The target is a vertebrate phosphomannomutase, an enzyme that interconverts mannose 6-phosphate and mannose 1-phosphate. The sequence shown may be a single domain.

Target: MAGARDESVLCLFDVDGTLTPARQKISPDMQDLLQRLRRQVRIGVVGGSDFCKIIEQLGGTVVNQFDYVFAENGLVAYKDGRLFAQQSIQNHLGEEILQEFINYCLAYMSHIRLPRKRGTFIEFRNGMLNVCPVGRSCTQEERLEFYELDKKENIRQKFVEDLRKKFAGKGLVFSIG

The binder is an antibody Fv, with heavy and light chains each numbered sequentially.

Starting design: VH: QVQLVQSGAEVKKPGSSVKVSCKASGGILSEYAISWVRQAPGQGLEWMGWIIVFNGITNYAQKFQGRVIITADESSNTAYMELNSLKSEDTAVYYCAKRPGFLVSIDDDDEPYFSTIWGQGTMVTVSS VL: DIVLTQTPLSLPVSLGDQASISCRSSQSLLYIDGDSYLHWYLQKPGQSPKLLIYKASNRASGVPDRFSGSGSGTDFTLKISRVEAEDLGVYFCSQTLQIDSITFGAGTKLELK

Folding the sequences together gives this model.
Amino acid sequence: MAGARDESVLCLFDVDGTLTPARQKISPDMQDLLQRLRRQVRIGVVGGSDFCKIIEQLGGTVVNQFDYVFAENGLVAYKDGRLFAQQSIQNHLGEEILQEFINYCLAYMSHIRLPRKRGTFIEFRNGMLNVCPVGRSCTQEERLEFYELDKKENIRQKFVEDLRKKFAGKGLVFSIG
Amino acid sequence: QVQLVQSGAEVKKPGSSVKVSCKASGGILSEYAISWVRQAPGQGLEWMGWIIVFNGITNYAQKFQGRVIITADESSNTAYMELNSLKSEDTAVYYCAKRPGFLVSIDDDDEPYFSTIWGQGTMVTVSS
Amino acid sequence: DIVLTQTPLSLPVSLGDQASISCRSSQSLLYIDGDSYLHWYLQKPGQSPKLLIYKASNRASGVPDRFSGSGSGTDFTLKISRVEAEDLGVYFCSQTLQIDSITFGAGTKLELK
């Protein structure tokens, strides 16, 4: 009950010229004022600079002192001290890019002949998307069978190379275990 | 196999900065995220942050926000951790550790999402 | 931040004993994919940590089958069926459910009586 704030209001501040003199550090008095304000409403900070420069001006606890931190004109975003663009792959990619990617993977995998194909070829995981040519519903024995074939035919490597070319510059990072 | 080799031990005065390097050999660093973890003498492990080397996105533990800067140089296959405004309680062994990058894994058998390869550690001593 | 509480902090044993180490999380580590993102490491003196168990129950490559992990959600256990000399050291649990706020337990020192 006590200490409740109005979560429907967000006050956004520009770093240079608003919270600090241009390219200078925030004063302790301004920090204290911001924290008193935060007890009443949500606060956020926006900078055109990379995150490291925002930290230099506002202090190393900036992601925890603001409800939102936006760097590089919004390309890098923190909420409640966490990089929230990585808390939802859908938010990072957008639904349109996500569907384009998933559809491409399904089409690619439909042309791969394997000893076995099972279910769950696309799996959302914590902070990542797992693309599985055999399907996650395979047994461990079936998975090992695929890995032995993969050693000979480089199925995963060829798949990754194709995906990197097709989705170059679209913010996707690929790995093979 | 990938190996992570860190720079040598350092002795620093309070208020100064340290920059520890972590060079990958036997692999390409830009395919990974690199975590930094420290351990004060006789104490447990404390995560400091990570960098996704490919795109330079970093995430820092709340305790180290504003004092830590994690970077990577793809041309030298090396990641760096810089800790500023050193205090005596920053005396610790600093480790780098690799894990897979984010977003897409191709038929991963669930092993590589967490730190499996660690550097040898770098002792940083902060004393007056 | 997710707090991991290990018990005991020190575990004296004789070689050949069974050992059991607990890790309790302040919140559930179970993700919607059905996995609990809790891992176990062993750190021997003068060495970096080495992964033993990932996602609660999966042994890492090269880890002897005398090591087993169990649990889901908030309560996790590492068991060693027959302690050998090379098993002595400090055991840490770690969580990666929150990839932006990774945390470790305080450690359990497995040592000879």

The site takes in the target strands around M128 and V173, nearby loops, and helical residues such as H92 and R156. All structures and binding outcomes here are computed, with no measured affinities behind them. Each variant is made from the best design so far, the baseline, and compared with it.

Q: What does heavy T58F/G101M with light Y37H do?

A: Predicted binding is weaker. These substitutions enlarge side chains in CDR-H2 and CDR-H3 and shrink a ring in CDR-L1. Neither this variant nor the starting design can be placed confidently on the target, so contacts offer no explanation. The starting design remains the baseline.

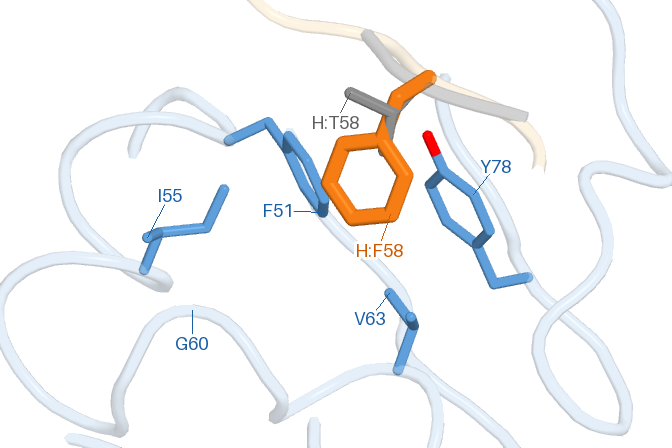
Heavy T58F is shown with target F51, I55 and Y78, with the old side chain gray, the new one orange and target residues blue. These views use one predicted model apiece and draw its polar contacts as dashes; only those that persist from model to model count as bonds in the text.

Q: How does heavy E31D/I52K/G101A fare?

A: The modelled interaction gets much stronger, and a defined pose emerges. In CDR-H1, the short acid D31 hydrogen-bonds to the backbone of target G169, K170 and G171. In CDR-H2, K52 hydrogen-bonds to target Q87 and H92, which an isoleucine side chain cannot do. In CDR-H3, the small A101 rests against target G171. Any of the three could matter, and all enter the baseline.

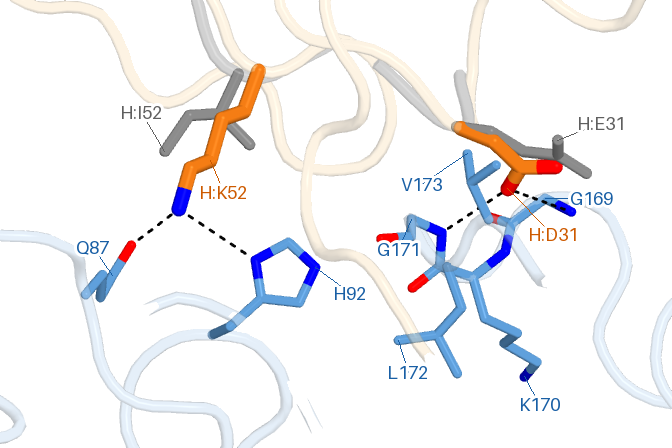
Heavy E31D/I52K is shown with target Q87, H92 and G169 to V173.

Q: What follows from heavy P112L?

A: It is predicted to boost binding, and is kept. This CDR-H3 residue only grazes the target: proline at S175, leucine at V173 and S175. The pose shifts, however. Heavy L103 gains a backbone hydrogen bond with target G127, and heavy D110 gains a salt bridge to R125 and contact with M128. Heavy D31 loses its bonds to target G169 and K170, and heavy A101 leaves G171. Removing proline's backbone constraint may let the loop settle better.

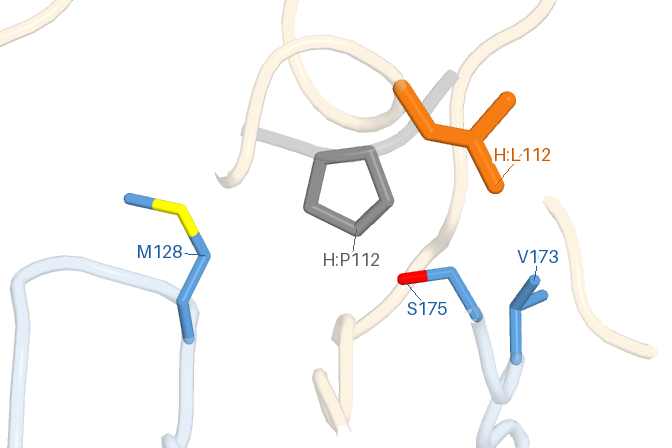
Heavy P112L is shown with target M128, V173 and S175.

Q: What about heavy D31M/N59Y?

A: This variant is expected to be a far weaker binder. M31 lies against target V173, giving up the aspartate's hydrogen bond to G171. In CDR-H2, Y59 only brushes target L83, where asparagine had packed. The pose moves, and heavy K52 loses target H92. Losing these polar anchors plausibly contributes, and the variant is dropped.

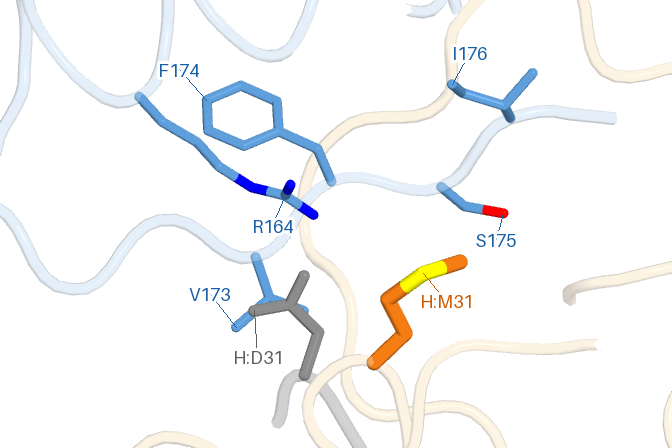
Heavy D31M is shown with target R164 and V173 to I176.

Q: What is the effect of heavy Y32F?

A: Predicted binding is essentially unchanged. Either CDR-H1 ring sits against target V173, suggesting that the hydroxyl adds little beside this nonpolar residue. The baseline keeps tyrosine.

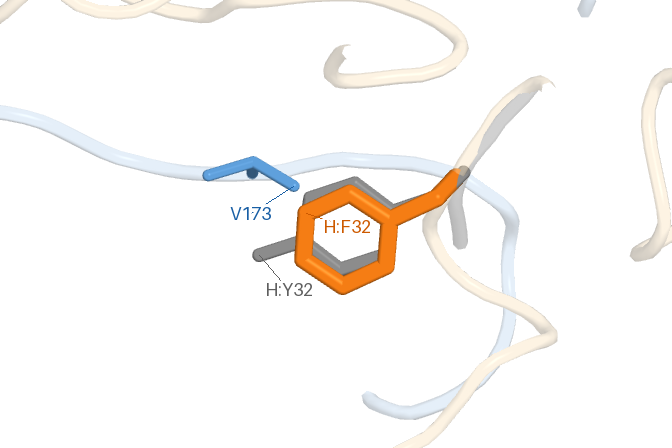
Heavy Y32F is shown with target V173.

Q: How does heavy I28T/I57K compare?

A: The pair is computed to be favorable and joins the baseline. Position 28 in CDR-H1 has no lasting target contact before or after, while K57 in CDR-H2 gives up isoleucine's contacts with target F51 and V76. Meanwhile CDR-H3 rearranges its bonds. Heavy I106 gains a backbone bond with target G177, and heavy D107 trades bonds to V131 and Y147 for one to N130. The benefit may be indirect, since the substituted residues' own contacts do not explain it.

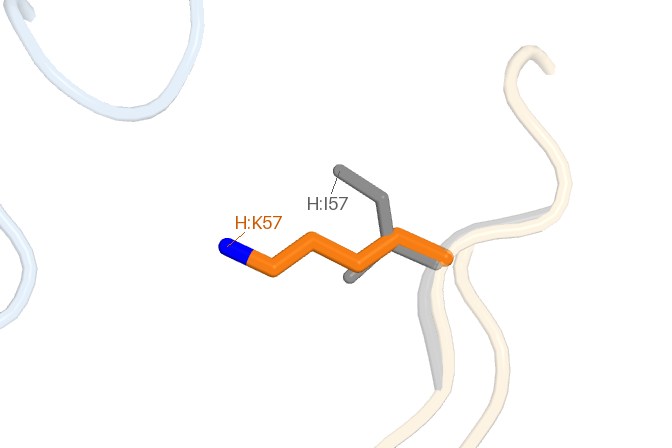
Heavy I57K is shown, with no target residue near enough to draw.

Q: What happens with heavy D107P/D108E?

A: Predicted binding is weaker, so both CDR-H3 aspartates stay. P107 still touches target C132 but loses the salt bridges to R136 and R143 and the hydrogen bond to N130. E108 keeps its bridges to target R125 and R136, yet loses a backbone bond to N130 and brings its charge near E123. This arginine-rich patch seems to suit short acids.

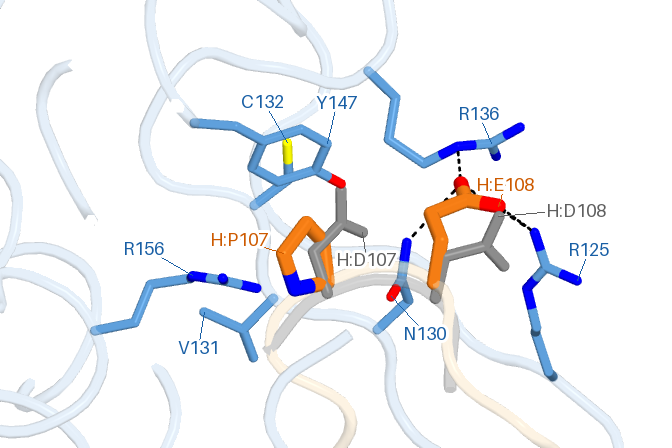
Heavy D107P/D108E is shown with target R125, N130, C132 and R136.

Q: And heavy Y32V/D110V with light L30Y?

A: The modelled interaction gets much weaker. Heavy V32 no longer reaches target V173, and heavy V110 keeps contact with M128 but cannot form a salt bridge to R125. In CDR-L1, position 30 moves from target R82 to C52. Backbone bonds from CDR-H3 to target G127 and G177 also disappear. The cost cannot be assigned to one substitution, and none is kept.

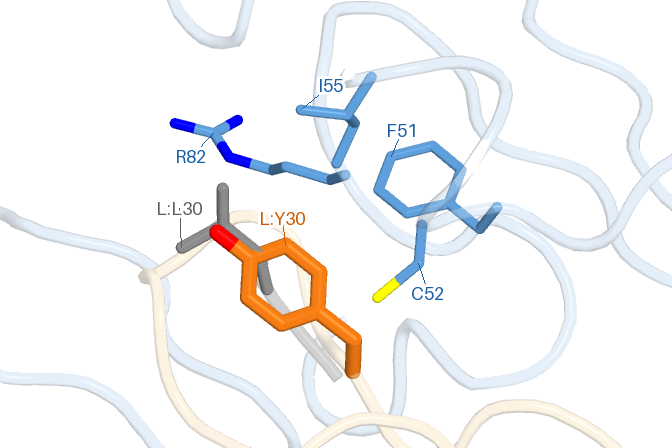
Light L30Y is shown with target F51, C52, I55 and R82.

Q: What comes of heavy F54N/D109S/Y113H?

A: The combination is predicted to diminish binding and is set aside. In CDR-H2, F54 had covered target H92, K170 and G171, whereas asparagine only skims that loop. In CDR-H3, S109 loses the backbone bond to target S175, and H113 loses tyrosine's packing against G127 and M128. All three replacements are smaller and probably fill the interface less well.

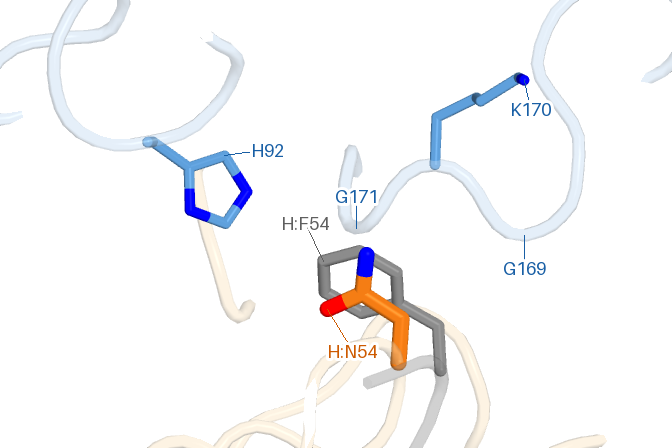
Heavy F54N is shown with target H92, G169, K170 and G171.

Q: How does heavy P100M with light Y37Q perform?

A: It is expected to be a weaker binder, and the baseline stands. Heavy M100 touches target V173 as proline did, but two CDR-H3 backbone bonds, to G171 and S175, are lost. Light Q37 hardly reaches target N126, where tyrosine had bonded to the backbone while also packing against M128. A looser loop, the missing ring or both could be responsible.

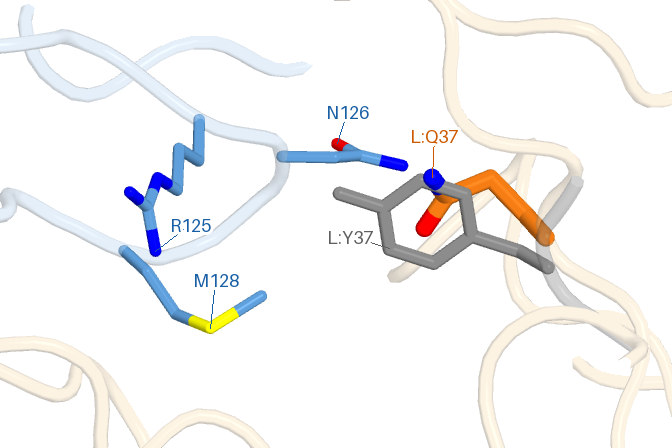
Light Y37Q is shown with target R125, N126 and M128.

Q: What about heavy D109I/F114V with light Y37Q?

A: This set is computed to be strongly unfavorable and is discarded. Heavy I109 loses the aspartate's contacts with target S175 to G177, and heavy V114 falls short of M128. Light Q37 hydrogen-bonds to target N126 here, but again misses M128. Taking two aromatic rings away from that methionine probably removes useful nonpolar packing.

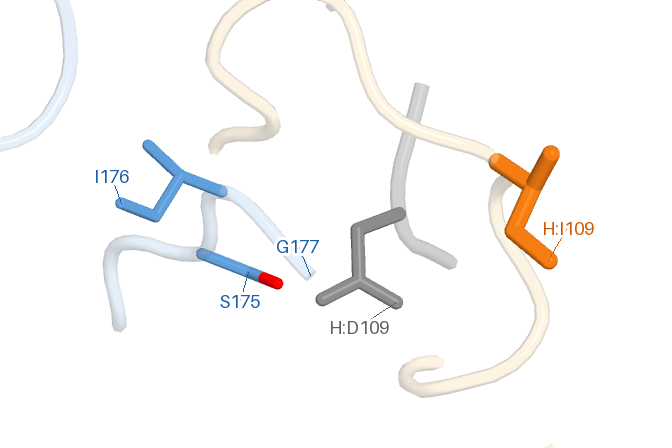
Heavy D109I is shown with target S175, I176 and G177.

Q: What does heavy D31N/F54Y do?

A: Predicted binding stays level, leaving the baseline as it is. N31 keeps the hydrogen bond to the backbone of target G171 and adds one to L172. Y54 still covers target K170 and G171, and bonds to the backbone of H92. Position 31 appears to need hydrogen bonding more than charge.

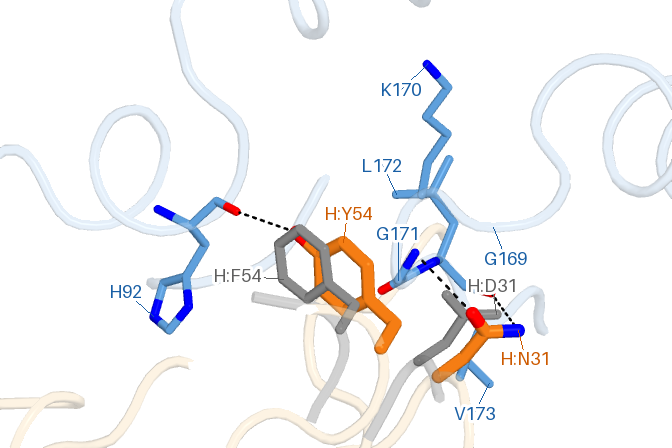
Heavy D31N/F54Y is shown with target H92 and G169 to V173.

Q: How about heavy A101H/L103Q with light I32F?

A: Predicted binding is far weaker. The bulkier heavy H101 reaches target H92, which heavy K52 loses as the pose shifts. Heavy Q103 keeps its backbone bonds but trades nonpolar contact with target V173 for a hydrogen bond to S175. Light F32 abandons target L83 and F84 for L10, Y68 and F70. Added bulk may displace the binder, and the variant goes no further.

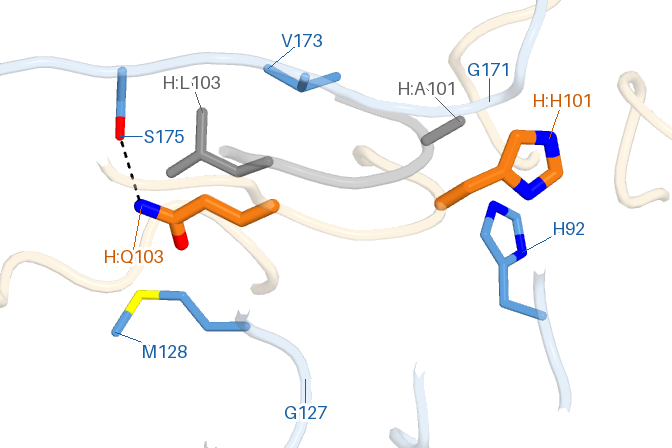
Heavy A101H/L103Q is shown with target H92, M128, G171, V173 and S175.

Q: What is the result of heavy D109H?

A: The modelled interaction is about as strong as before. Histidine preserves the backbone bond to target S175 and the packing against I176 and G177, adding hydrogen bonds to R156 and I176. Losses at heavy I106 and D107 may offset these gains. A negative charge seems unnecessary here, though the baseline retains aspartate.

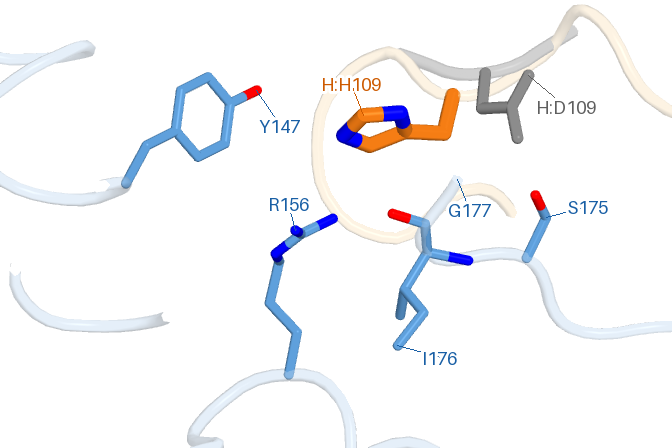
Heavy D109H is shown with target R156, S175, I176 and G177.

The best design carries heavy I28T/E31D/I52K/I57K/G101A/P112L and the original light chain. It has a confidently modelled interface and far stronger predicted binding than the start.

Final design: VH: QVQLVQSGAEVKKPGSSVKVSCKASGGTLSDYAISWVRQAPGQGLEWMGWIKVFNGKTNYAQKFQGRVIITADESSNTAYMELNSLKSEDTAVYYCAKRPAFLVSIDDDDELYFSTIWGQGTMVTVSS VL: DIVLTQTPLSLPVSLGDQASISCRSSQSLLYIDGDSYLHWYLQKPGQSPKLLIYKASNRASGVPDRFSGSGSGTDFTLKISRVEAEDLGVYFCSQTLQIDSITFGAGTKLELK

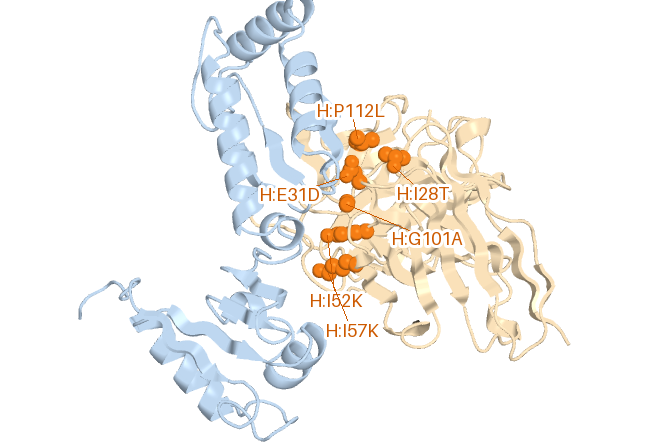
The whole final complex is shown with the target pale blue, the binder pale orange and side chains that differ from the start as orange spheres.

For this target, the predictions favor a CDR-H3 whose residues 102 to 106 pair their backbone with target G127 to V131 on one side and G171 to G177 on the other. Heavy F102, V104 and I106 supply nonpolar packing, though none was varied. Aspartates at heavy 107, 108 and 110 suit target R125, R136 and R143, while heavy 109 accepts aspartate or histidine. Leucine is preferred to proline at heavy 112, and threonine at heavy 28 with lysine at 57 is favored as a pair.

Around this core, the models favor a short hydrogen-bonding residue at heavy 31, lysine at 52, alanine at 101, and aromatic rings at 32 and 54. Heavy Y113, heavy F114 and light Y37 cover target M128, while light I32 holds L83 and F84. The changes to avoid, each seen only in combination with others, are shrinking those rings, removing the salt-bridging acids, putting methionine at heavy 31 or 100, and adding bulk at heavy 101 or light 32.